The binder covers a surface made of one strand, a neighbouring helix and a short stretch of loop on its target, a PepSY domain-containing protein from Rhodobacterales.

The target sequence is: MKPLIPVLVLALGPVGPALAQDAARPLSAIIADLEAQGYRIADIDVDRASIDVDATAPDGRRVDLRVDSGSGAILAETRDD

The starting binder, of 66 residues, is: GPAARRRYRFEPRPVVIDGRPYVVQVPVNVALRRRLPERIEPDANGPVYVFEDDDGDVFRRRPIPQ

In silico complex, binder last:
Amino acid sequence: MKPLIPVLVLALGPVGPALAQDAARPLSAIIADLEAQGYRIADIDVDRASIDVDATAPDGRRVDLRVDSGSGAILAETRDD
Amino acid sequence: GPAARRRYRFEPRPVVIDGRPYVVQVPVNVALRRRLPERIEPDANGPVYVFEDDDGDVFRRRPIPQ
């Protein structure tokens, strides 16, 4: 019987830089994360608390994203039917 | 006066790199109808186009093969 060594999957982005903790992330980082998830961004409208993003989702559908301007979290995704 | 609007649209720009066709998705400030100053930074994975608005917004765009 051959022992298997479990591979611990570390959490994504163990980034110690200050940009992820308490300050607003730069817009470029938020866009890069969305693109890494497969979104193809067409239009960005930056407001104080949120960013409205017009994009093509990874499945090819057009979507509107509401993104938190501080964290870059996707708060809502609405399909453009 | 009102603060500068931070609304951007990405527009395709065809470019040729080493004789091969690519597209760069170039940000345009649509509120101000203004192209952003650009520079090209070399990178291990090919050139990166960097666009910077006067408000400090920065866009890093990697050419996409056609």

All structures and binding effects here are computed, not measured, and may be mistaken.

At the start, the binder's first strand pairs through backbone hydrogen bonds with the target strand running from Ile41 to Val46. Its sixth strand meets the target helix at Leu27, Ile31 and Glu35. Every change is to the binder, and each mutant is built on and compared with the incumbent, the best design so far.

Does D57E weaken the interaction between binder and target?

Result: Yes, the predicted interaction weakens, and the starting design stays. Binder Glu57, one methylene longer than aspartate, still rests against target Leu27. Binder Tyr8 also reaches Leu27, and binder Val58 gains a backbone hydrogen bond to target Ser28, so the contacts do not explain the decline.

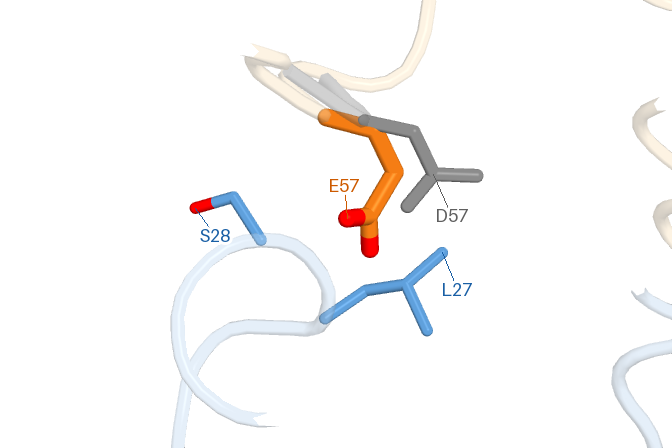
D57E is shown near target Leu27 and Ser28, with the old side chain gray, the new one orange and target residues blue. These views use one predicted model apiece and draw its polar contacts as dashes; the text counts only contacts that most of the models share.

Is binding preserved in the R7A mutant?

Result: No, predicted binding is greatly reduced. Binder Arg7 forms a salt bridge with target Asp43 and lies against Asp45, whereas the mutant cannot be placed with confidence. Alanine probably lacks the reach and charge that this acidic patch calls for.

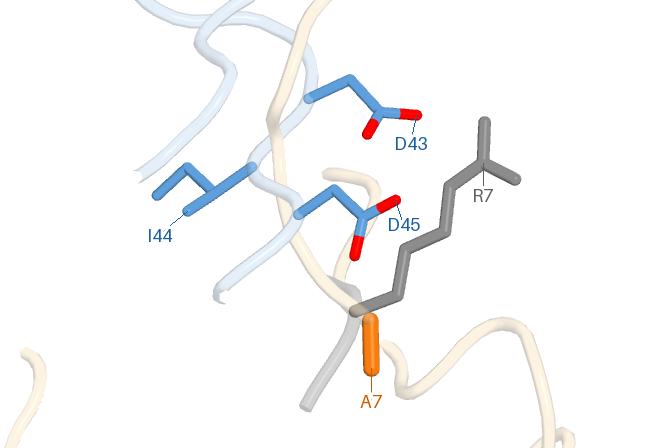
R7A is overlaid on the earlier pose, beside target Asp43, Ile44 and Asp45.

Does V15A improve binding, or is it a liability?

Result: Neither; it is predicted to be about neutral, and is not kept. Binder position 15, further along the first strand, makes no lasting target contact as valine or alanine.

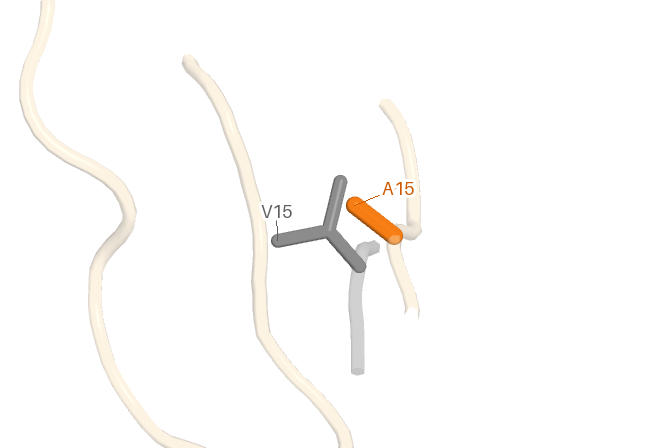
V15A is shown with no target residue close enough to draw.

Does D57E/F59Y weaken the interaction?

Result: No, the modelled interaction tightens, and this becomes the incumbent. Binder Glu57 now touches target Pro26, Leu27 and Ser28, hydrogen bonding to the backbone of the latter two and to the serine side chain. Binder Tyr59 keeps phenylalanine's contacts with Leu27 and Ile31 and adds Ser28. Elsewhere, binder Arg5 gains a salt bridge with target Asp45, while Arg6 and Tyr8 reach Leu27.

A carboxylate suits the start of a helix, where backbone NH groups lack partners. Since D57E alone fares worse, tyrosine may help seat the glutamate there, though F59Y alone is untested.

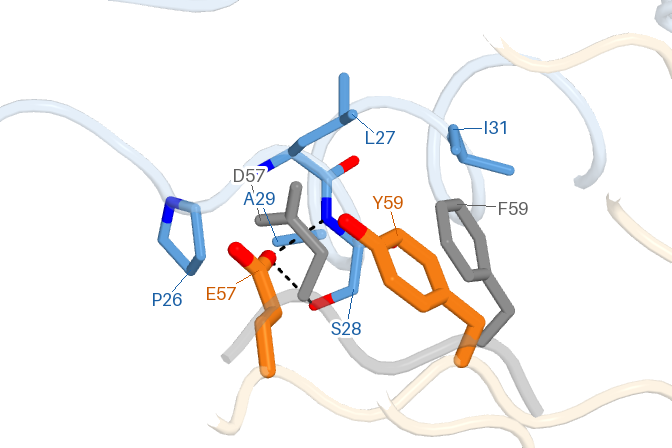
D57E/F59Y is shown near target Pro26, Leu27, Ser28 and Ile31, with the old binder overlaid on the new pose.

Is binding preserved with I40V?

Result: No, it is predicted to fall sharply, leaving no reliable pose. Binder Ile40, in the fourth strand, has no regular target contact to lose. Removing a methyl group might disturb the binder's own packing, but the interface offers no explanation.

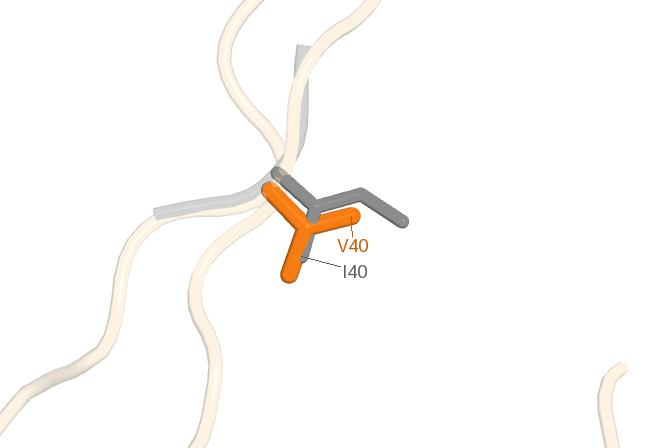
I40V is overlaid on the earlier pose, with no target residue near enough to draw.

Is F10W/E57K an improvement or a liability?

Result: It is a major predicted liability, and the placement becomes uncertain. Binder Phe10 sits against target Ile41, Ala42 and Ile44, where tryptophan may be too bulky. Lysine reverses the charge at 57 and cannot accept the helix's hydrogen bonds. Either change could be responsible.

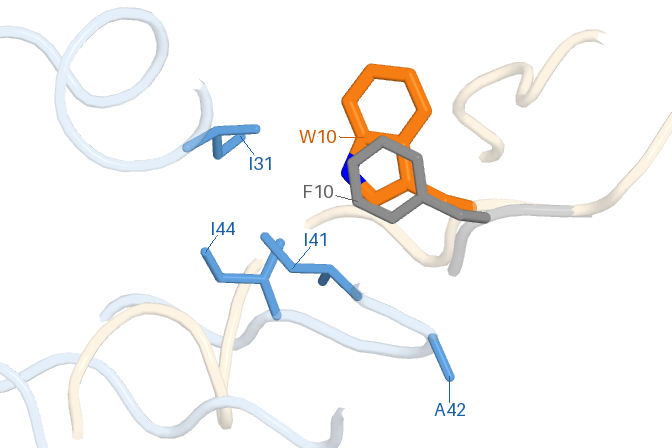
F10W is overlaid on the earlier pose, among target Ile31, Ile41, Ala42 and Ile44.

Does V58S weaken the interaction?

Result: No, the computed interaction is essentially unaffected, and the incumbent stands. Valine and serine alike only graze target Ser28. Side chains alternate along a strand, so binder position 58 probably faces away from the surface its neighbours engage.

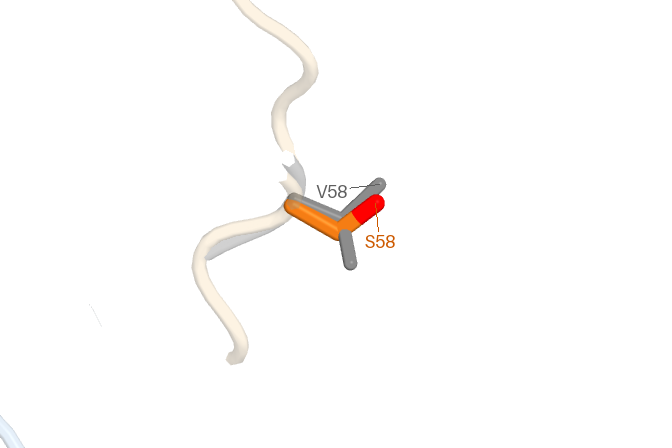
V58S is shown without any target residue in drawing range.

Does binding survive R5H/R9N?

Result: No, predicted binding drops steeply, with no trustworthy pose. Binder Arg5, in a loop, pairs with target Asp45, and Arg9, on the first strand, with Asp43. Both replacements are shorter and largely or wholly uncharged, so both salt bridges are probably forfeited; their separate costs are unknown.

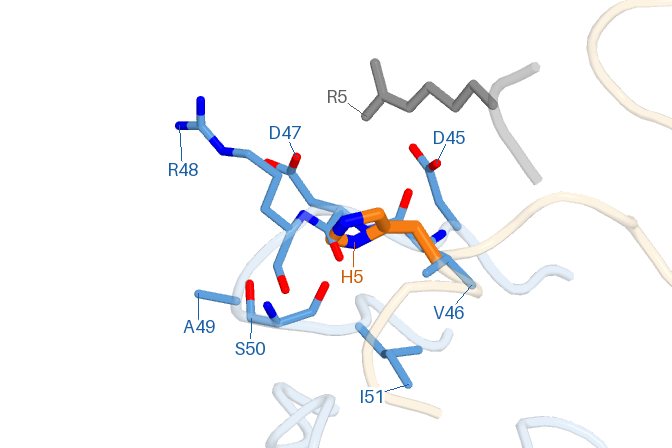
R5H is overlaid on the earlier pose, beside the target stretch from Asp45 to Ile51.

Does A31Q/E57N help binding, or hurt it?

Result: It is predicted to hurt badly, and no dependable complex emerges. Binder Ala31 lies in a loop without consistent target contact, while Glu57 hydrogen bonds to the start of the target helix. Suspicion falls on the shorter, neutral asparagine, but this pair cannot settle the matter.

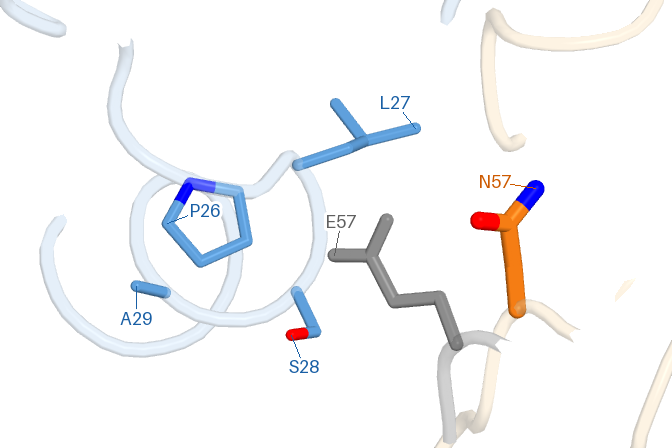
E57N is overlaid on the earlier pose, near target Pro26, Leu27, Ser28 and Ala29.

Does R6M/Y8L weaken the interaction?

Result: Yes, the modelled interaction is far weaker and the pose unresolved. Binder Arg6 lies against target Leu27 and Val46, and Tyr8 against Leu27 and Ile44; their backbones pair with Val46 and Ile44 respectively. Both replacements are hydrophobic and retain those backbone groups, so side-chain shape or polarity may matter at one or both sites.

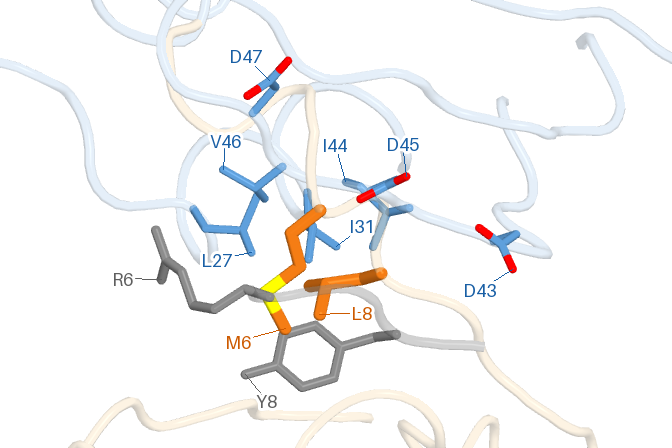
R6M/Y8L is overlaid on the earlier pose, near target Leu27, Ile44 and Val46.

Is binding preserved in the R61V mutant?

Result: No, it is expected to be much reduced, and no pose is convincing. Binder Arg61, on the sixth strand, forms a salt bridge with Glu35 of the target helix. Short, nonpolar valine cannot, which likely explains the loss.

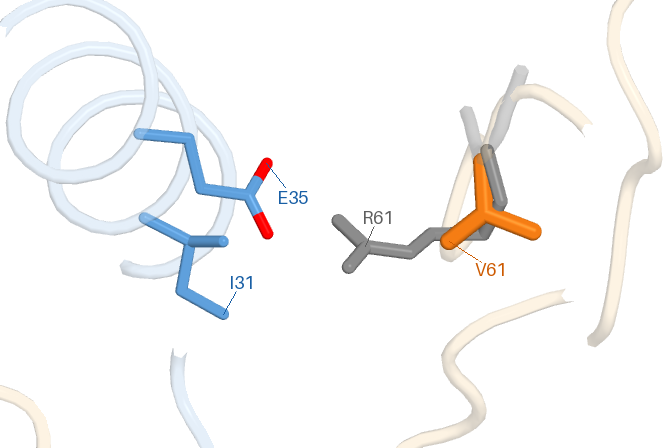
R61V is overlaid on the earlier pose, beside target Ile31 and Glu35.

Does E57N by itself improve binding, or is it a liability?

Result: It is a severe predicted liability, again without a secure pose. This change is therefore enough for a large loss without A31Q. Asparagine can form hydrogen bonds, so binder Glu57's hold on target Leu27 and Ser28 seems to depend on charge, reach or both.

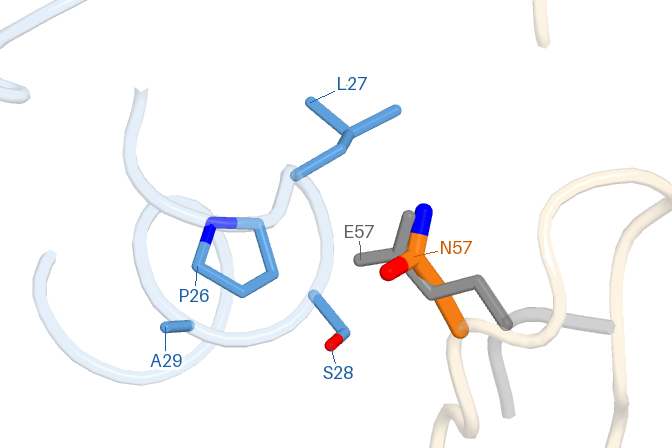
E57N is shown near target Pro26, Leu27, Ser28 and Ala29.

Does R35P weaken the interaction?

Result: No, the predicted interaction tightens, and this mutant becomes the incumbent. Binder position 35, in the third strand, makes no sustained target contact as either residue. Proline restricts the backbone and might favour a useful binder shape, but the contacts leave the gain unexplained.

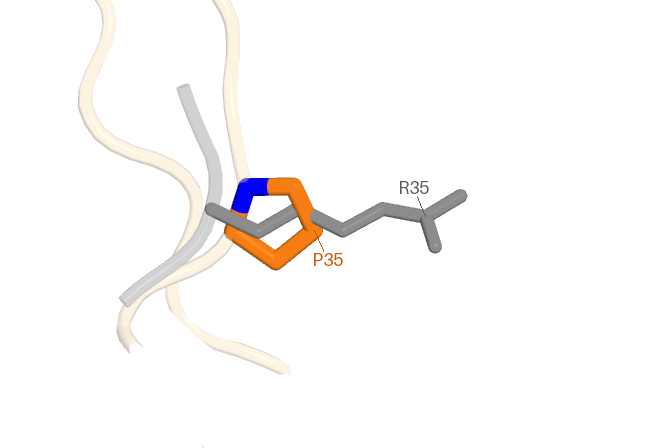
R35P is shown with no target residue near enough to appear.

Is binding preserved with R7F/R61Q?

Result: No, computed binding is far poorer, and the binder's position is in doubt. Neither phenylalanine nor glutamine can reproduce the arginines' salt bridges to target Asp43 and Glu35. The effects cannot be separated, but together with R7A and R61V they suggest that positive charge matters at these sites.

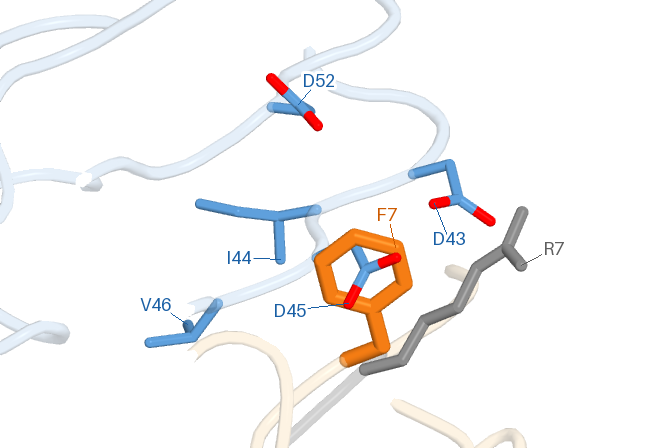
R7F is overlaid on the earlier pose, near target Asp43, Asp45 and Asp52.

Is E57P/Y59L an improvement or a liability?

Result: It is a large predicted liability. Binder Pro57 and Leu59 each touch only target Leu27, giving up the glutamate's hydrogen bonds and the ring's contacts with Ser28 and Ile31. Binder Arg6 loses its packing with Leu27 and Val46, and Tyr8 trades Leu27 for Val46. New backbone hydrogen bonds from binder Val58 and Arg60 to target Ser28 apparently do not compensate. Neither change can be singled out.

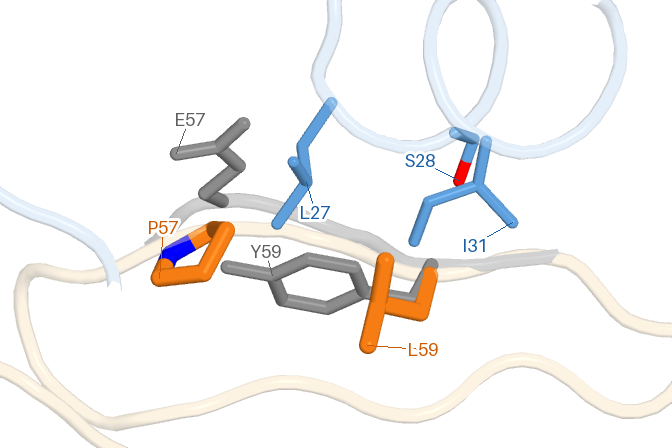
E57P/Y59L is shown near target Leu27, Ser28 and Ile31, with the old binder overlaid on the new pose.

Does E57Y weaken the interaction?

Result: Yes, predicted binding weakens greatly, with no credible pose. A bulky, neutral ring is probably a poor substitute for binder Glu57's carboxylate against target Pro26, Leu27 and Ser28.

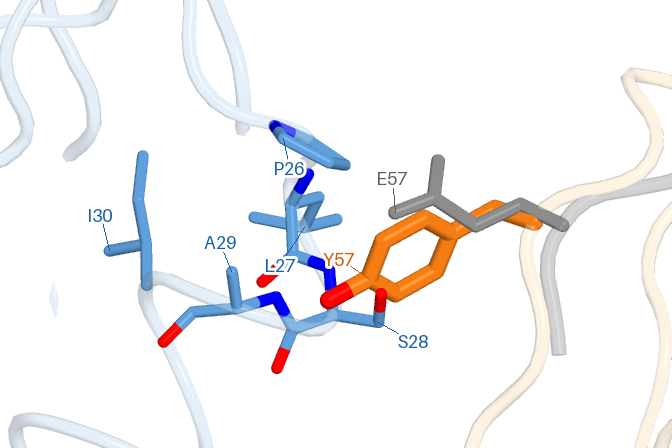
E57Y is overlaid on the earlier pose, beside the target stretch from Pro26 to Ile30.

The best design overall carries R35P/D57E/F59Y. Its modelled interface is confident, and it is predicted to bind far better than the start.

Its sequence is: GPAARRRYRFEPRPVVIDGRPYVVQVPVNVALRRPLPERIEPDANGPVYVFEDDDGEVYRRRPIPQ

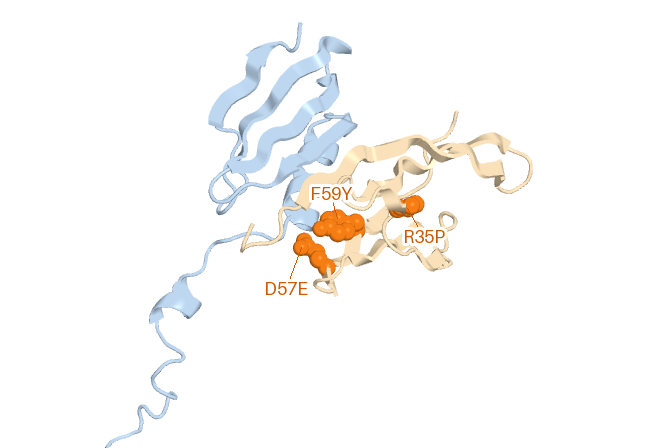
The whole final complex is shown with the target pale blue, the binder pale orange and the changed side chains as orange spheres.

What, then, does this target want? The predictions favour a binder strand paired with target Ala42, Ile44 and Val46. On it, binder Arg6, Tyr8 and Phe10 cover the hydrophobic patch, while Arg7, Arg9 and nearby Arg5 meet target Asp43 and Asp45. Of these, only position 7 is tested alone.

At the helix, they favour binder Glu57 together with Tyr59, the carboxylate at the helix's start and the ring over target Leu27 and Ile31, plus Arg61 facing target Glu35. Away from the interface, they prefer binder Pro35 and Ile40 for unclear reasons, while Ala15 and Ser58 are tolerated. They argue against neutralising the salt-bridging arginines, trimming Ile40, or replacing Glu57 with a neutral or positive side chain.